User: The target is 2-amino-4-hydroxy-6-hydroxymethyldihydropteridine pyrophosphokinase from Chlorobiaceae.

Target sequence: MEQIQEKHTAFIGVGSNIGDRAANLQRALDMLEELPQTSIGKISRIYHSEPFGSIEQEWFYNAVFQLLTTLSPHALLFFCKKIESHMGRPAEHLKWGPRIIDLDILLYDDAAYDRETLTIPHPEISNRKFVLLPLLDIDNPLHPVFGKTMAELLEACPDNSTIEPCGHMLQKHHGSTR

Starting minibinder: QKTIKIYDPYDKFFEYMQELLQSGEEDPDDVFEIFIEIVAKLGYSDEERRIFIQELRYIVDFHKKYQ

In silico complex, binder last:
């Protein structure tokens, strides 16, 4: 009889604004598929979003991935940071500057963490359309702290930036037949 | 609603591990052994320790794959 560990649902926000942005998102997805005890659920469309701040940059590509995992939130955070590091960052780390890849834990089940190194739900989730729109492609969970759905948060969102689906597609490669 | 309680030693634990692995100064298997010893000193149940040790193995193995 096999011991079954509890699976958790996590939502990962991903973004890229340098190089081949769609390929960067695909590479991040591929690496997330390789995480131990983790599978990819639903995948949002890629959204094209206006860069925030006053720094002139390429527009961001953003997506949200659903993960089904037995990993703890801290282990998942470690893997997200390792993927970011492996894919590289510019030598100068501007807070709003160009990034090869950015991965954020948006939600983890209905958990609420508010600690020095880890905040879940993500503190900016209600303020950013480039998170809410792709997330709503794949689910409409309740925000466990605010008590509102992602759709309700989008309706109240103060973000006026331009954001649209961009037509690029992501594919899961795990379990390929051949 | 389930709130997972996090204390400062645990918060710093993964951050320090990431830093040490990224430095490349230590063999990843030696980093694993260092952090097993740290987990043994944290005030968690035996069950929680076993989960943390399992995750440490996952982290080290993933790091070795993607150095």

Model: The structures and binding effects described here, however plausible, are computed rather than measured.

User: In the binder, Glu15 on helix 1 touches target Thr117, and Lys65 on helix 3 forms a salt bridge with target Glu34. Would E15Y plus K65N hurt binding?

Model: Yes, the pair is predicted to hurt. Tyr15 only grazes Thr117, and Asn65 has no lasting contact. Losing the salt bridge may matter, but the trial doesn't separate the mutations.

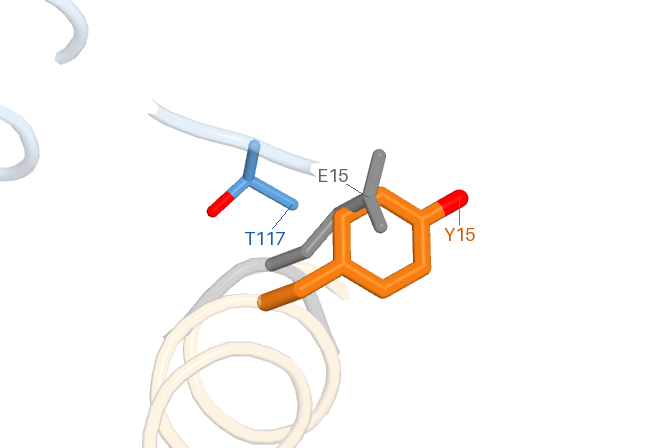
E15Y beside target Thr117, with the old side chain gray, the new one orange and the target blue. Throughout, dashed lines are the polar contacts of just the one model drawn; the description keeps to bonds found in a majority of the models.

User: Ile51, on binder helix 3, has no stable target contact. Is I51Q something I'd regret ordering?

Model: Not really; predicted binding is about the same. Gln51 just brushes target Thr70 and Ser72, probably too lightly to matter. The starting design remains the running best.

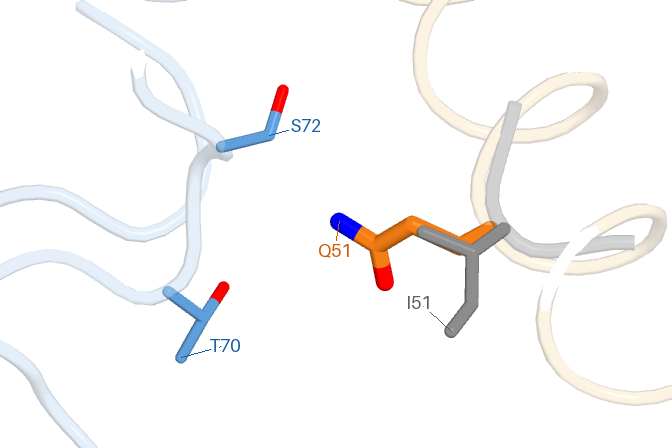
I51Q near target Thr70 and Ser72.

User: On the same helix, Glu55 hydrogen-bonds to the backbone and side chain of target Ser72 and touches Ala75. Is the E55K version a better binder than the running best?

Model: No, it's predicted to be far poorer. No reliable pose emerges, so its contacts are unknown. Lysine reverses the charge and cannot accept hydrogen bonds, which plausibly removes an anchor at Ser72.

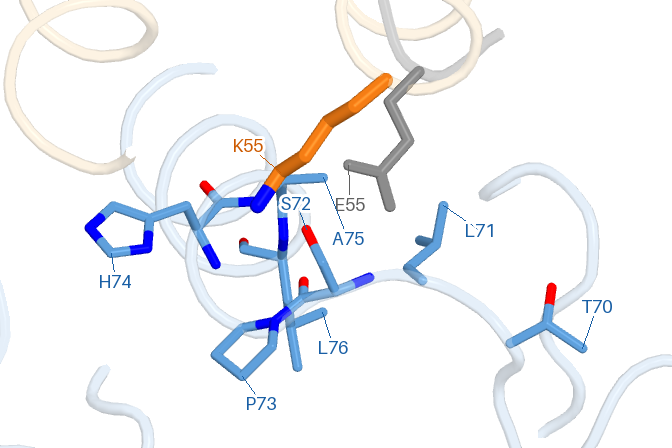
E55K laid onto the earlier pose, beside target residues Thr70 through Leu76.

User: Gln18, on binder helix 1, rests against target Phe78. Does Q18W strengthen the binder's hold?

Model: Yes, it strengthens predicted binding. Trp18 keeps Phe78 and also reaches target Lys81, Lys82 and Ser85. Its broad ring likely covers more of this target helix, including the lysines' hydrocarbon stems. This becomes the running best.

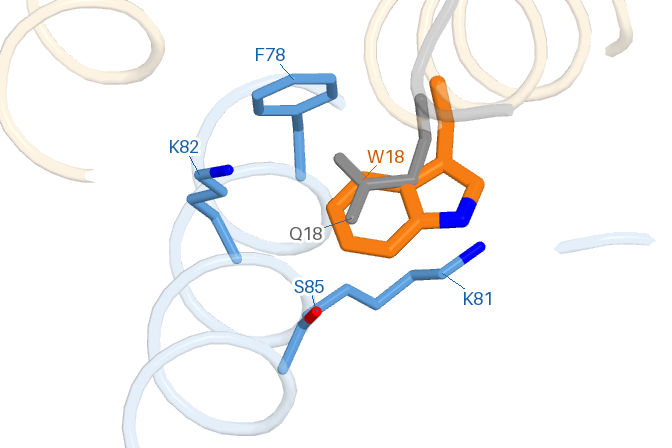
Q18W with target Phe78, Lys81, Lys82 and Ser85.

User: Binder Glu55 still bonds to target Ser72. Can I order E55R without worrying about losing binding?

Model: No, binding is expected to drop sharply. Again there is no trustworthy pose. Arginine donates hydrogen bonds, whereas this site seems to need an acceptor.

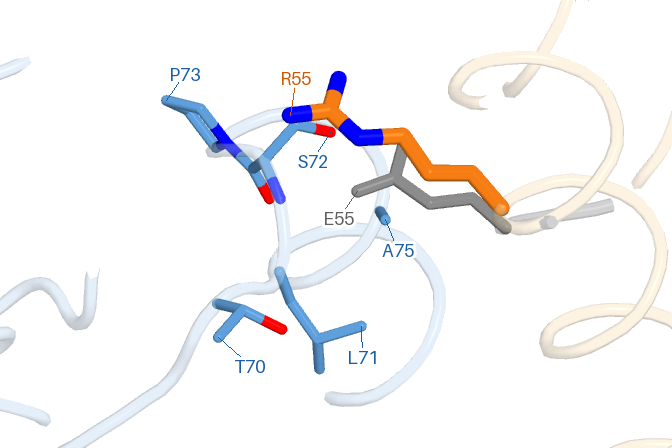
E55R laid onto the earlier pose, near target Thr70, Leu71, Ser72 and Ala75.

User: Asp11, on binder helix 1, hydrogen-bonds to target His74 and Thr117. Tyr66, on helix 3, lies against target Met31 and His86 and bonds to Glu34. Would D11Q with Y66N hurt?

Model: Yes, it's predicted to hurt. The binder shifts, Gln11 touches target Leu77 and Thr117 without the old hydrogen bonds, and Asn66 keeps no steady contact. Losing the tyrosine ring is a plausible cause, though either mutation could contribute.

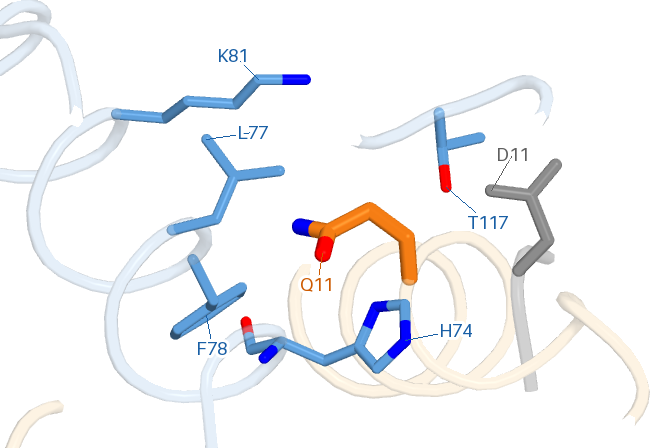
D11Q near target His74, Leu77 and Thr117, with the old binder laid onto the new pose.

User: Asp8, in a binder loop, hydrogen-bonds to target His74 and Tyr113, while binder Glu55 holds target Ser72. Would I regret ordering D8S with E55H?

Model: Probably; predicted binding gets much worse. Ser8 merely skims target Arg115. His55 meets target Leu71 and Ala75 and bonds to the Ser72 backbone, but misses its hydroxyl. That loss may be costly, though the loop loses bonds too.

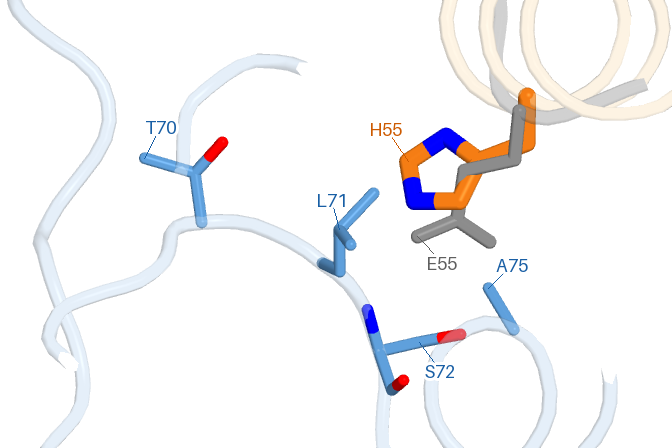
E55H with target Thr70, Leu71, Ser72 and Ala75.

User: E55Y alone replaces that same partner of target Ser72. Is this version better than the running best?

Model: No, it's modelled as a poorer binder. Tyr55 bonds to the backbones of target Thr70 and Ser72 and leans on Leu71 and Ala75. These contacts may soften the loss, but the bond to the serine hydroxyl is again missing.

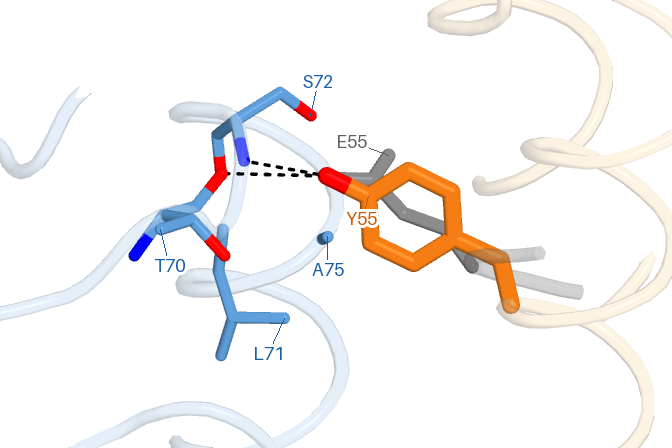
E55Y with target Thr70, Leu71, Ser72 and Ala75.

User: Binder loop residue Ile6 touches target Ala111 and Tyr113, and Arg50 on helix 3 grazes target Gln5. Does I6V with R50K strengthen the hold?

Model: No, computed binding stays roughly where it was. Neither new residue keeps a stable contact, suggesting the old contacts contribute little. Neither mutation is kept.

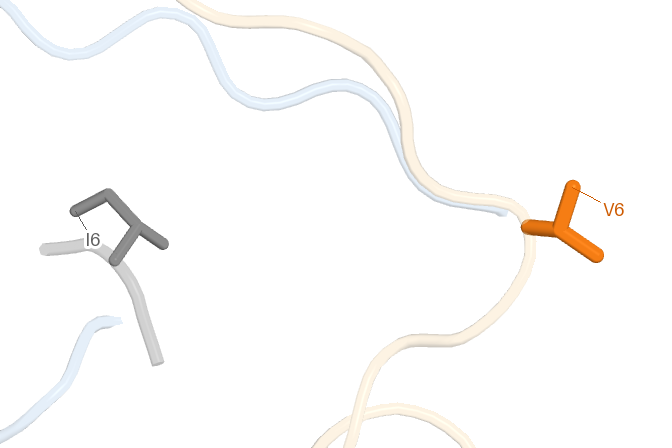
I6V, with the old binder laid onto the new pose and no target residue close enough to draw.

User: Ile4, also in the binder's loop, has no persistent target contact. Can I order I4L without losing binding?

Model: Yes, binding is expected to hold steady. Leu4 finds no steady partner either, so this conservative swap probably goes unnoticed. The running best still carries only Q18W.

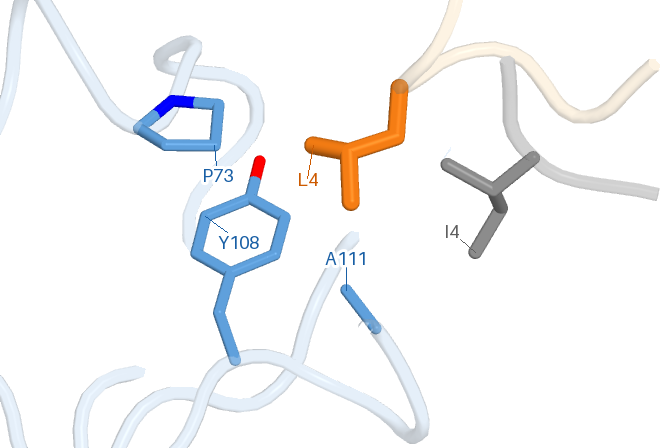
I4L near target Pro73, Tyr108 and Ala111, with the old binder laid onto the new pose.

User: On binder helix 3, Gln54 brushes target Gln5, and Glu55 bonds to target Ser72. Would Q54E with E55A hurt?

Model: Yes, it's predicted to hurt badly, leaving no dependable pose. Alanine's side chain cannot hydrogen-bond, and a glutamate next door apparently doesn't compensate, although Q54E's own effect is unknown.

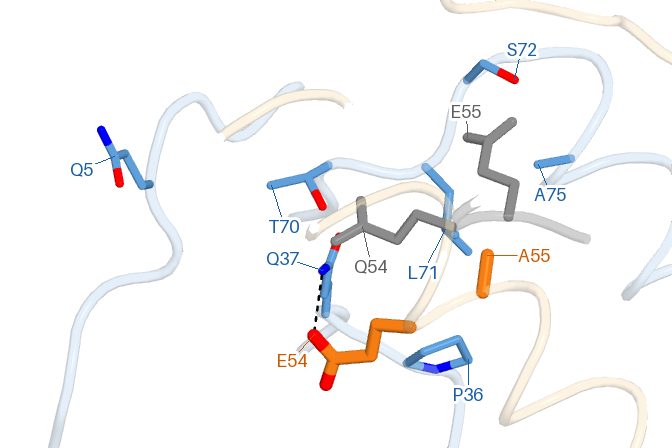
E55A and Q54E near target Gln5, Gln37, Ser72 and Ala75.

User: Would I regret D8H, which replaces the binder aspartate bonded to target His74 and Tyr113?

Model: Not really; modelled binding is essentially unchanged. His8 sits against His74, and its backbone bonds to target Arg115. The aspartate's bonds thus look replaceable, but the running best stays as it is.

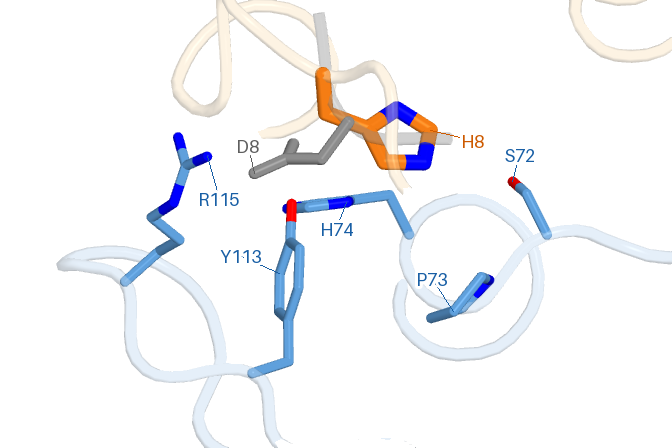
D8H near target His74, Tyr113 and Arg115.

User: Binder Asp11 bonds to target His74 and Thr117, and Phe62 on helix 3 nestles among target Leu35, Phe79, Lys82 and Ile83. Does the version with D11G and F62W beat the running best?

Model: Yes, it's predicted to be the better binder. Trp62 keeps those neighbours and adds target Met31, while Gly11 hardly reaches its old partners. The pose shifts, bringing binder Phe14 onto target Phe78 and binder Tyr58 onto target Phe79, though helix 1 gives up some other contacts. The larger ring may fill the hydrophobic patch better, but neither mutation can be credited alone. Both join Q18W in the running best.

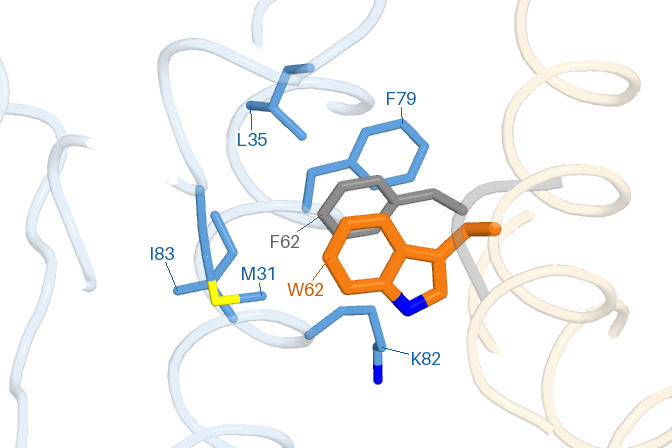
F62W among target Met31, Leu35, Phe79, Lys82 and Ile83.

User: Tyr58, on binder helix 3, now lies against target Pro36, Leu71 and Phe79. Does Y58L strengthen binding?

Model: No, predicted binding gets much weaker. Leu58 retains Pro36 and Phe79 but loses Leu71. Leucine is probably too short to span the surface the ring covers.

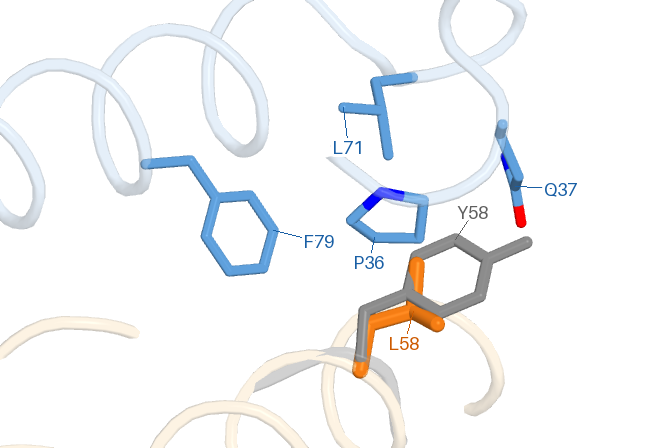
Y58L with target Pro36, Gln37, Leu71 and Phe79.

User: Binder Glu15 now touches target Phe78 and forms a salt bridge with Lys82. Can I safely order E15T together with Y58L, which removes the ring beside target Leu71?

Model: No, binding is expected to fall steeply. In a shifted pose, Thr15 loses the salt bridge and scarcely reaches Phe78, while Leu58 meets target Pro36, Gln37 and Phe79 but still misses Leu71. Y58L is already damaging alone, so E15T's share is unclear.

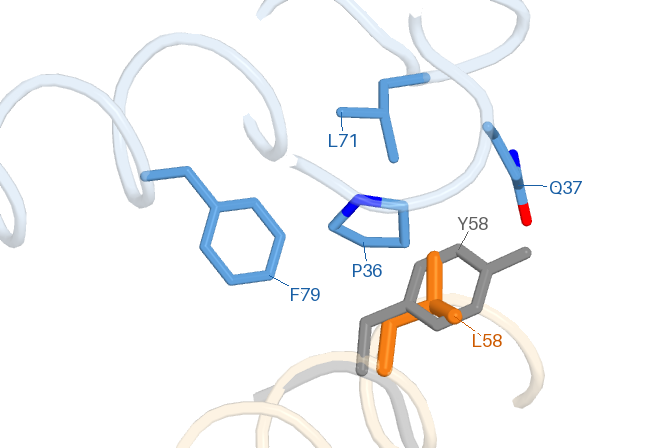
Y58L in the double mutant, with target Pro36, Gln37, Leu71 and Phe79.

User: Ile59, on binder helix 3, contacts target Phe78. Would I59F hurt how the binder sticks?

Model: Yes, it's predicted to hurt a lot. Phe59 touches both target Phe78 and Phe79, and the pose moves. The added contact doesn't explain the loss; perhaps the bulkier ring pushes the binder out of a better fit.

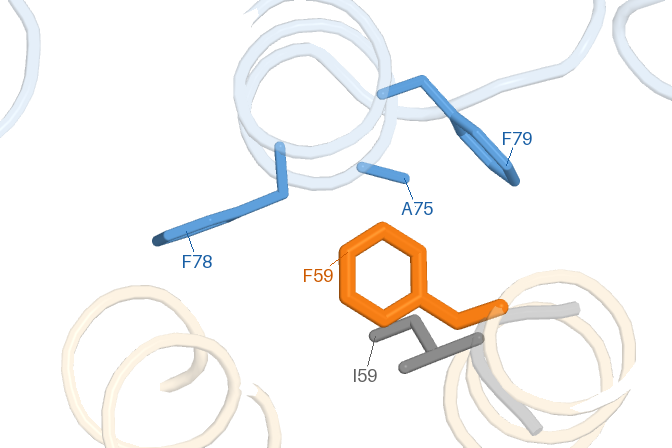
I59F with target Ala75, Phe78 and Phe79.

User: Phe14, on binder helix 1, sits against target His74, Ala75 and Phe78. Is F14W something I'd regret?

Model: Probably; computed binding gets far worse. Trp14 keeps His74 and Ala75 but loses Phe78 as the binder shifts. The space seems to suit a phenyl ring better than a larger indole.

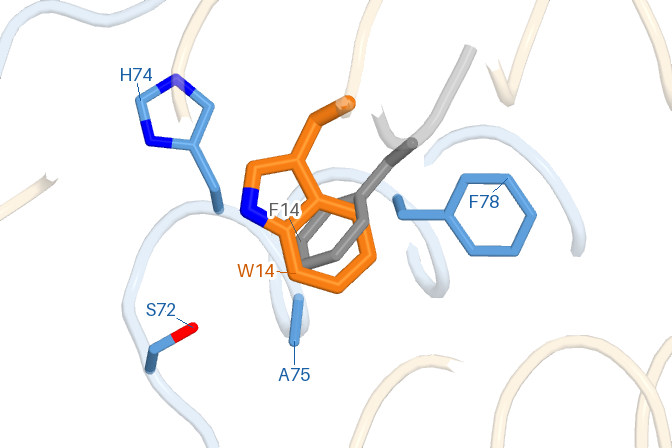
F14W with target Ser72, His74, Ala75 and Phe78.

User: Binder Trp18 now covers target Phe78 and Lys82. Is the W18P version better than the running best?

Model: No, it's predicted to be much poorer. Pro18 touches only Phe78, and binder Trp62 loses target Leu35. Proline offers less surface and lacks the backbone hydrogen that helices rely on, so it may also distort helix 1.

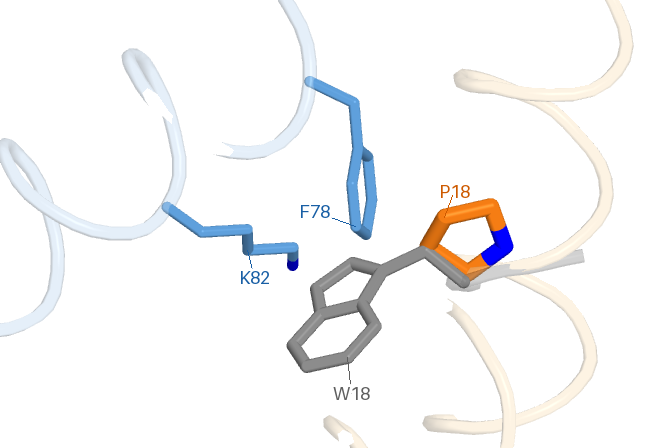
W18P with target Phe78 and Lys82.

User: Which design comes out best overall, and what does this target want from a binder?

Model: The best carries D11G, Q18W and F62W. It is predicted to bind far better than the start, with a confidently modelled interface.

Final sequence: QKTIKIYDPYGKFFEYMWELLQSGEEDPDDVFEIFIEIVAKLGYSDEERRIFIQELRYIVDWHKKYQ

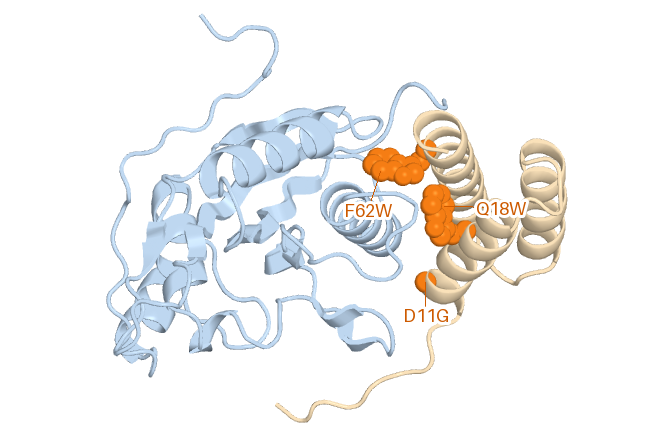
The final complex, with the target pale blue, the binder pale orange and the side chains that differ from the start as orange spheres.

The predictions favor aromatic coverage around target Phe78 and Phe79. Binder Trp18 lies over target Phe78 and Lys82, and binder Tyr58 spans target Pro36, Leu71 and Phe79. Binder Trp62, whose benefit appears only in combination with Gly11, fills the patch beside target Met31 and Leu35. Size has to match each site, however: binder positions 14 and 59 do much better with phenylalanine and isoleucine than with the larger residues tried.

The key polar anchor appears to be binder Glu55, bonded to both the backbone and hydroxyl of target Ser72. Binder Tyr66 and the salt bridges from binder Glu15 and Lys65 to target Lys82 and Glu34 also look worth keeping, though that evidence comes from paired mutations. Conservative swaps in the binder's loop change little.

The predictions argue against replacing binder Glu55, especially with a positive residue, shrinking Tyr58, enlarging Phe14 or Ile59, and putting proline at position 18.